# Substitutions in a minibinder against the cwf23 J domain

The target is the J domain of the pre-mRNA-splicing factor cwf23 from Schizosaccharomyces pombe.

Target sequence: DYYELLGINEDAQDQEIHRAWRKTSLKYHPDKNPNDPKAAEKFHMLQLAYNALIDVQLRKAYDSER

Starting binder sequence: MEDLSKLSPKELFKRLKEGAEKLLKDPEAIVYEQPKFSEVFYELERKLKEEGGEEAEKTLKEAKAIHQAVERRAYRVNKRMEEREQ

Here is the predicted structure of the unmutated complex.
Amino acid sequence: DYYELLGINEDAQDQEIHRAWRKTSLKYHPDKNPNDPKAAEKFHMLQLAYNALIDVQLRKAYDSER
Amino acid sequence: MEDLSKLSPKELFKRLKEGAEKLLKDPEAIVYEQPKFSEVFYELERKLKEEGGEEAEKTLKEAKAIHQAVERRAYRVNKRMEEREQ
Repeated sequence: DYYELLGINEDAQDQEIHRAWRKTSLKYHPDKNPNDPKAAEKFHMLQLAYNALIDVQLRKAYDSER
Repeated sequence: MEDLSKLSPKELFKRLKEGAEKLLKDPEAIVYEQPKFSEVFYELERKLKEEGGEEAEKTLKEAKAIHQAVERRAYRVNKRMEEREQ
């Protein structure tokens, strides 16, 4: 669940989505978590969640299939 | 959104180089666009690992360096922005 991954509500606006991405990305960044494959996987999952929710068309598709 | 799976490794690598050039000189755009930029790298990485061989490994090494440069620049800008908001 992309909303759970970013820690935001399902009605979050773009500003909230971006801020959540920034905070979680800093936590799991490869430079802060070197040689940690679990952190690297989490970082990639957070990028996927951000990309899916920040784009209006992708978000509509995601919400409709939940 | 564009279906990256339809692009060849050559097309993906070109996209990666052009994207990096643009983002590395625009610190305001990089923090918003780096996550989407990274998807180009991940698709390229997937295709190059599937292809295998010495040439693919060389290209992958170059692509990793380009991606890392953008990712690290985005990290520094994001960190600065977070610190200013506290």

All structures and binding effects described here are predicted by computation, and none has been measured.

Variant 1. K14E, R76E and E82D together leave predicted binding about where it was. Binder positions 14 and 76 have no lasting contact with the target before or after. On the binder's third helix, E82 lies against target K23 and L26; the shorter D82 lies against R22 and L26 and forms a salt bridge with K23, while binder E71 leaves target F43. The new charge pair brings no net benefit in this combination, and the starting sequence remains the working design.

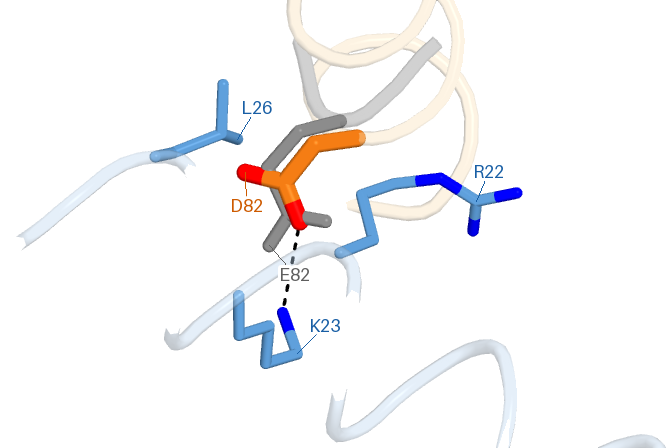
E82D beside target R22, K23 and L26, with the old side chain in gray, the new one in orange and target residues in blue. Throughout, dashed lines are the polar contacts of just the one model drawn; the discussion ignores those that don't recur across predictions.

Variant 2. Y42R, on the second helix, is predicted to be tolerated. Binder Y42 rests on target H44 and hydrogen-bonds to Q47, and arginine is long and polar enough to do both while adding a hydrogen bond to H44. Elsewhere, binder Y75 reaches target K32, but binder Q34 loses its hydrogen bond to target Q47. These changes may offset one another, and the substitution is not kept.

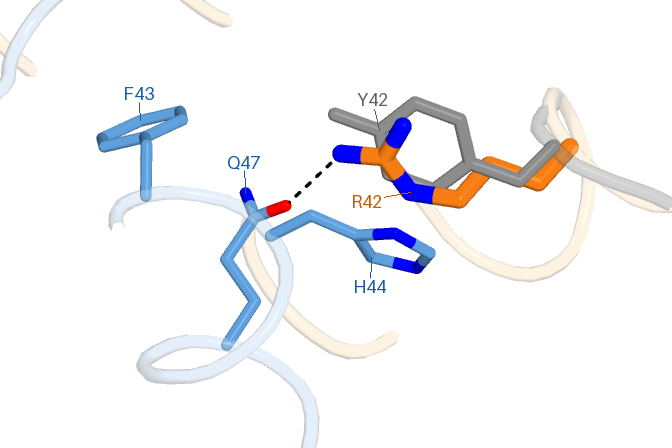
Y42R with target F43, H44 and Q47.

Variant 3. Combining E39L, E71D and E85L gives a predicted loss. In the working design, binder E39 only grazes target L48 and N51, binder E71 meets target F43 and has a backbone hydrogen bond with H29, and binder E85 pairs with target R19 and R22. Leucine cannot keep those salt bridges, and aspartate shortens the reach at 71. Either could matter, but the variant cannot be placed reliably on the target, so the cause stays open.

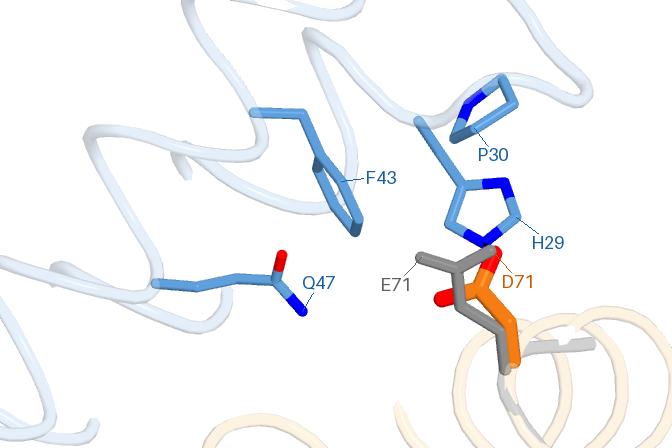
E71D with target H29, P30, F43 and Q47.

Variant 4. With Y42F, predicted binding is essentially unchanged. Removing the hydroxyl costs the hydrogen bond to target Q47, but the ring stays on target H44, and binder Y75 again picks up target K32. That hydrogen bond therefore seems dispensable when the packing survives. The working design retains tyrosine.

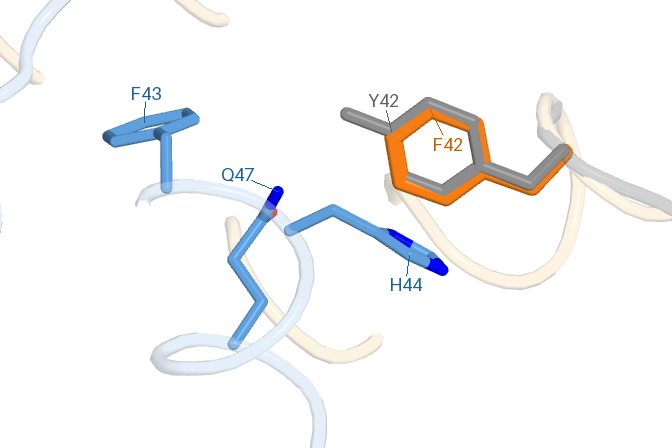
Y42F beside target F43, H44 and Q47.

Variant 5. P35F is predicted to bind far worse. Binder P35, in the second helix, nestles among target W21, Q47 and Y50 and has a backbone hydrogen bond with N51. The variant yields no dependable bound structure. Proline offers a compact nonpolar ring and restricts the backbone, so phenylalanine probably either overfills the site or alters the local shape that fits it.

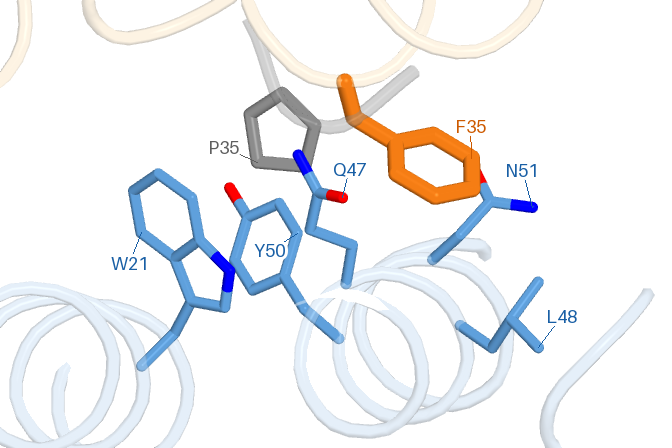
P35F among target W21, Q47, L48, Y50 and N51.

Variant 6. E39F, R72K and E85F produce a large predicted loss. Binder R72 ordinarily lies along target D31 in a salt bridge; lysine keeps the charge but lacks the broad guanidinium group. The phenylalanines add bulk near target L48 and N51 and remove the acid facing target R19 and R22. With no trustworthy model of the complex, these effects cannot be separated.

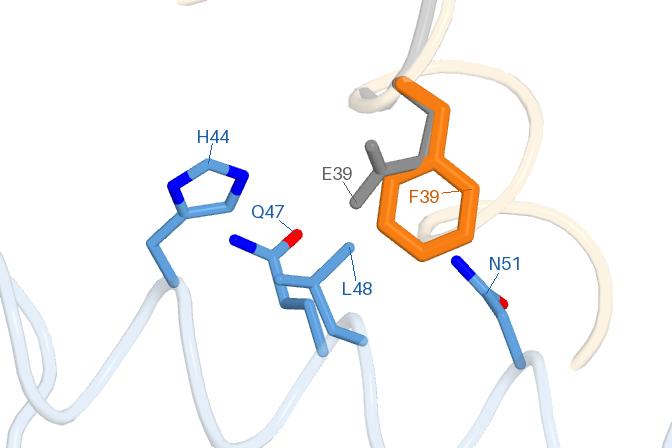
E39F near target H44, Q47, L48 and N51, with the variant superimposed on the earlier design's pose.

Variant 7. The set P35A, Y42Q and E85Q is predicted to be severely damaging. Alanine offers less surface than proline to target W21 and Y50, binder Q42 has no ring to lay on target H44, and binder Q85 has no charge for the target's arginines. The binding geometry becomes uncertain. Losing the proline is a plausible cause given variant 5, although it is not isolated here.

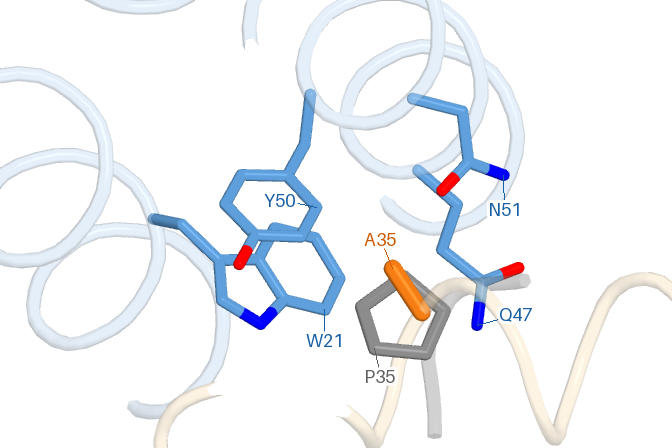
P35A with target W21, Q47, Y50 and N51.

Variant 8. M1W is predicted to be neutral. In the binder's N-terminal loop, methionine touches target L58, and the larger tryptophan extends to N51 as well. Binder Y75 gains contact with target K32, but binder K79 also brings a like charge close to that lysine. Extra surface on a presumably mobile terminus seems to be worth little, and methionine stays.

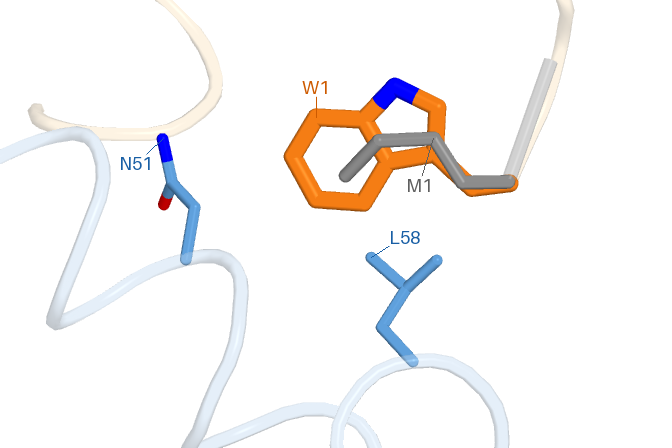
M1W next to target N51 and L58.

Variant 9. M1D, P35I and R72M together are predicted to bind much worse. They put a charge beside the nonpolar target L58, a branched side chain into the proline's site at target W21 and Y50, and an uncharged one opposite target D31. No reliable arrangement on the target emerges. Each change could be costly, and again a variant without binder P35 fares badly.

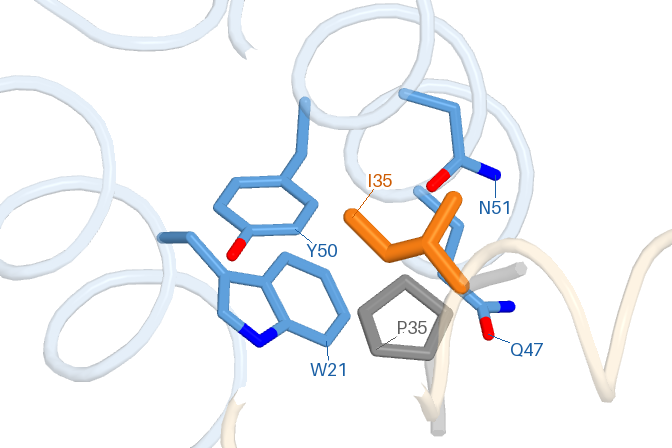
P35I among target W21, Q47, Y50 and N51, with the variant overlaid on the earlier design's pose.

Variant 10. For Y32Q, E39V and Y42H, the result is a large predicted loss. All lie on the second helix, where binder Y32 leans on target H18 and has a backbone hydrogen bond with Y50. Replacing both tyrosines may weaken packing at target H18 and H44, and valine at 39 is a poor helix former. The modelled complex is too uncertain to test either idea.

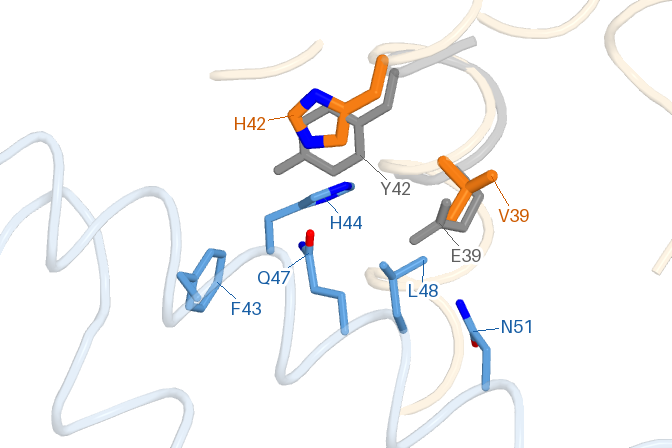
Y42H and E39V with target F43, H44, Q47, L48 and N51.

Variant 11. F13L is predicted to be tolerated, without a gain. Neither side chain at this first-helix position engages the target steadily, and exchanging one hydrophobic residue for another presumably leaves the fold intact. The working design is still the starting sequence.

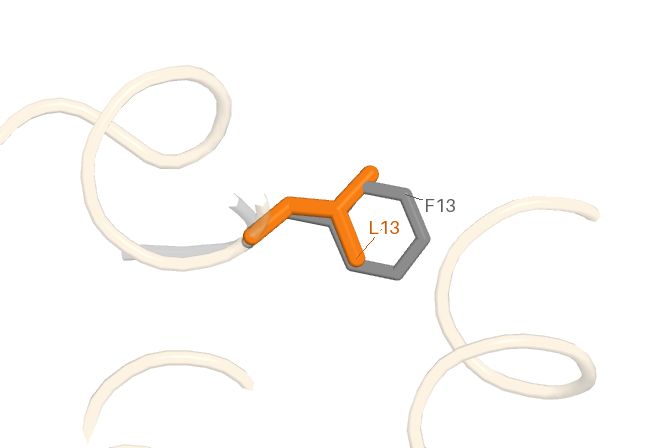
F13L, with no target residue near enough to draw.

Variant 12. E82S brings a large predicted gain. Where glutamate lay against target K23 and L26, serine only brushes R22 and L26. The new contacts appear on the second helix: binder V31 makes a backbone hydrogen bond with target W21, and binder V31 and Y32 both settle against target R22. A small side chain at 82 may let the binder close in around that arginine, which apparently outweighs binder E71 leaving target F43 and binder E85 losing its salt bridge to target R19. This becomes the working design.

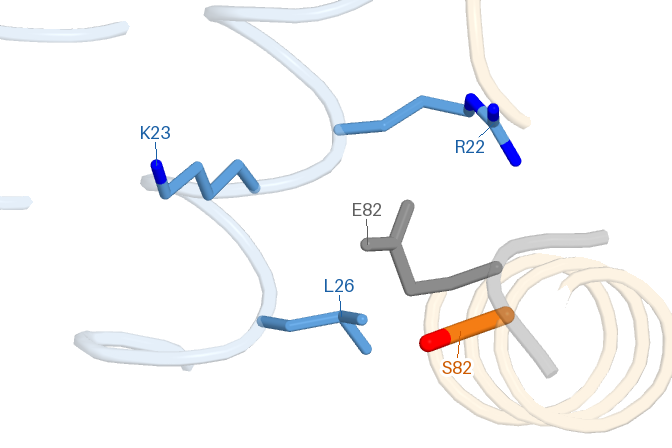
E82S beside target R22, K23 and L26.

Variant 13. Y75I is predicted to be strongly damaging. On the third helix, binder Y75 spans target L26, H29 and D31, whereas isoleucine reaches only L26 and H29. Hydrophobicity alone seems insufficient here, and the long, flat tyrosine probably suits a surface that runs from the target's helix into the adjoining loop.

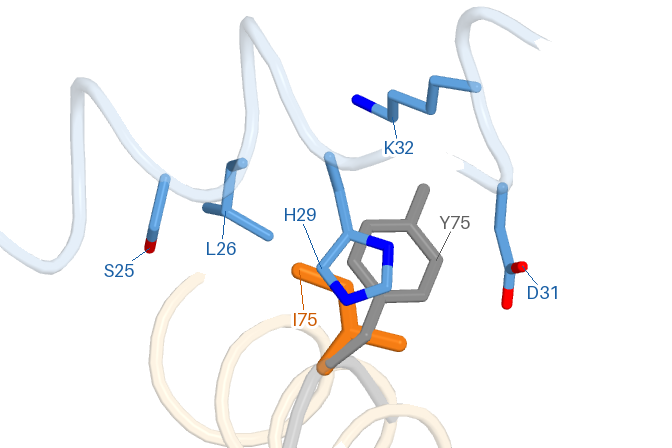
Y75I with target S25, L26, H29, D31 and K32.

Variant 14. With K14E, A29K and S82D, the design is predicted to bind far worse. Binder position 14 and loop position 29 make no persistent target contact in either form. Binder D82 sits against target R22 and L26 and forms a salt bridge with K23, but the contacts that binder V31 and Y32 gained at target W21 and R22 disappear. This reversal points to S82D, though the accompanying substitutions may contribute.

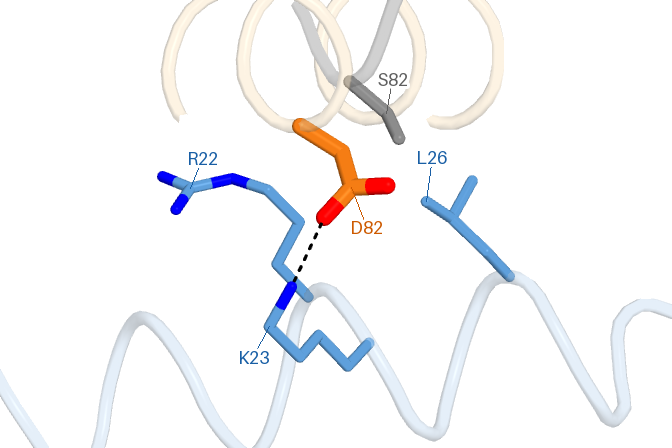
S82D with target R22, K23 and L26.

Variant 15. A20G, E39Q and R76E are jointly predicted to be advantageous. Binder E39 hydrogen-bonds to target N51 in the working design, while Q39 merely skims L48 and N51. Binder positions 20 and 76 have no stable target contact before or after. The contacts do not explain the improvement, and no single substitution can be credited. All three join S82 in the working design.

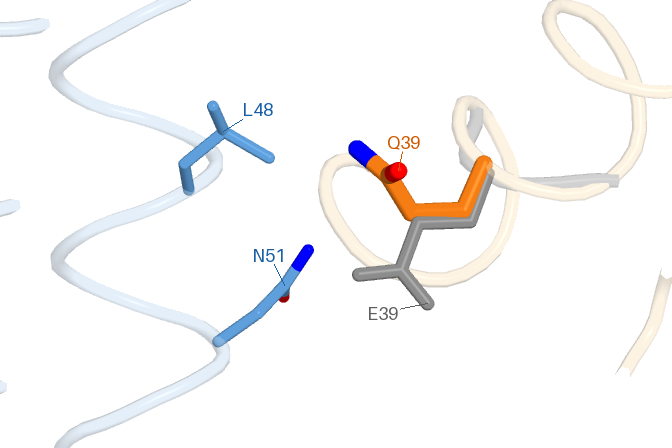
E39Q near target L48 and N51.

Variant 16. N78A leads to a predicted loss. From the third helix, binder N78 hydrogen-bonds to target S25 and the backbone of R22, besides fitting against R22 and L26. Alanine keeps the packing but cannot make those bonds, and binder Y32 also loses its packing against target R22. The amide probably helps hold this part of the interface in register.

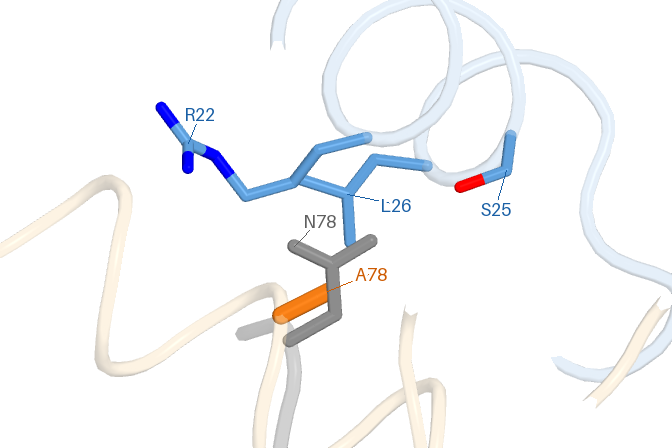
N78A beside target R22, S25 and L26.

Variant 17. Introducing Y32V, Y75S and S82L is predicted to be highly damaging. By now binder Y32 contacts target H18 and R22, with a hydrogen bond to the latter, and binder Y75 covers target L26, H29, D31 and K32. The variant removes both rings, restores bulk at 82 and has no convincing bound orientation. Variants 12 and 13 make positions 82 and 75 likely contributors, but the share of each substitution is unknown.

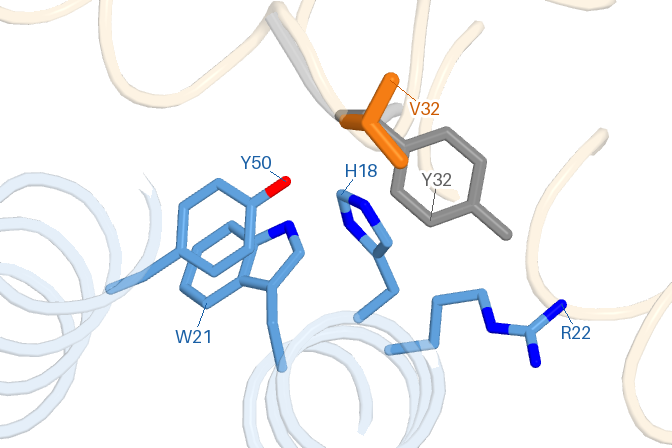
Y32V with target H18, W21, R22 and Y50.

Variant 18. E71N is predicted to bind worse. Its backbone hydrogen bond with target H29 survives, yet on the second helix binder Y32, Q34 and K36 lose their hydrogen bonds with target Y50, Q47 and N51, respectively. The shorter, neutral side chain may shift how the whole binder sits, although the local contacts do not show how.

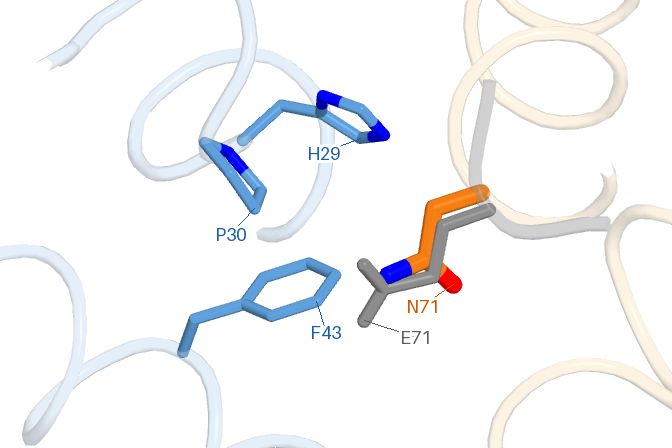
E71N next to target H29, P30 and F43.

Variant 19. K14E, E76R and S82D give a large predicted loss. Binder positions 14 and 76 still lack steady target contacts. Binder D82 again pairs with target K23, and binder E85 comes against target R19, but binder V31 loses its hold on target W21 and R22, and binder Y32 its packing against R22. The resemblance to variant 14 suggests that aspartate disrupts this seating, though both variants also carry K14E. The working design stands.

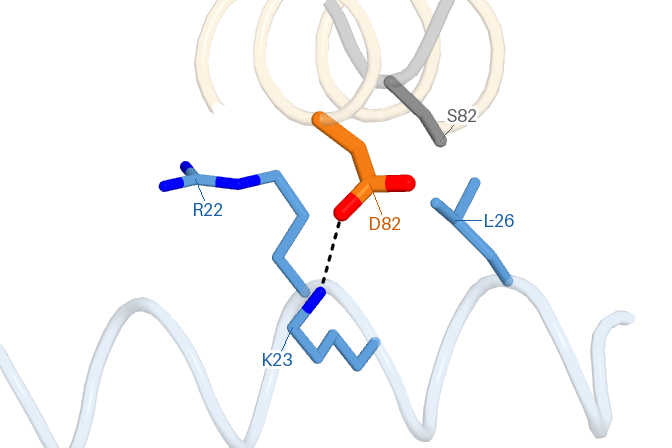
S82D beside target R22, K23 and L26.

The best design is variant 15, which carries A20G, E39Q, R76E and E82S and is predicted to bind far better than the start, with a confidently modelled interface.

Final binder sequence: MEDLSKLSPKELFKRLKEGGEKLLKDPEAIVYEQPKFSQVFYELERKLKEEGGEEAEKTLKEAKAIHQAVERRAYEVNKRMSEREQ

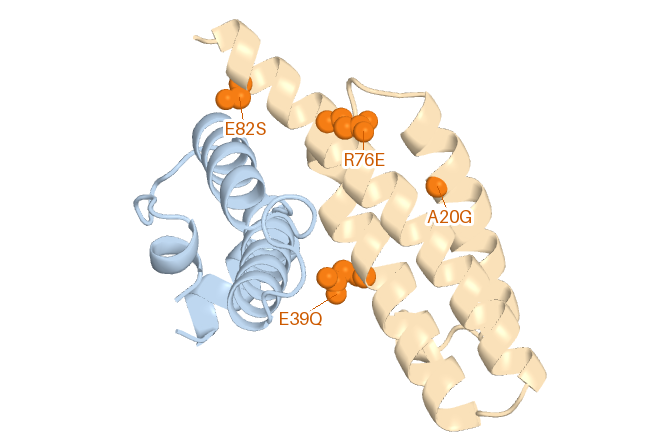
The whole final complex, with the target in pale blue, the binder in pale orange and side chains that differ from the start as orange spheres.

The predictions favor a binder that holds this target with two helices. On the second helix, they favor a compact proline at 35 against target W21, Q47 and Y50, with binder V31 and Y32 seated on target R22. Binder Q34, K36 and S38 add hydrogen bonds at target Q47 and N51. Position 42 is more permissive, accepting tyrosine, phenylalanine or arginine against target H44.

On the third helix, the favored residues are glutamate at 71 by target H29, tyrosine at 75 across the target's helix and loop, and asparagine at 78 bonding to target R22 and S25. Binder R72 and E85 complement target D31 and R22, though neither is tested alone. The clearest predicted gain comes from a small serine at 82. The predictions argue against replacing P35, shortening the side chains at 71, 75 or 78, or placing an acid at 82, where even a salt bridge to target K23 appears to be worth less than a close fit around target W21 and R22.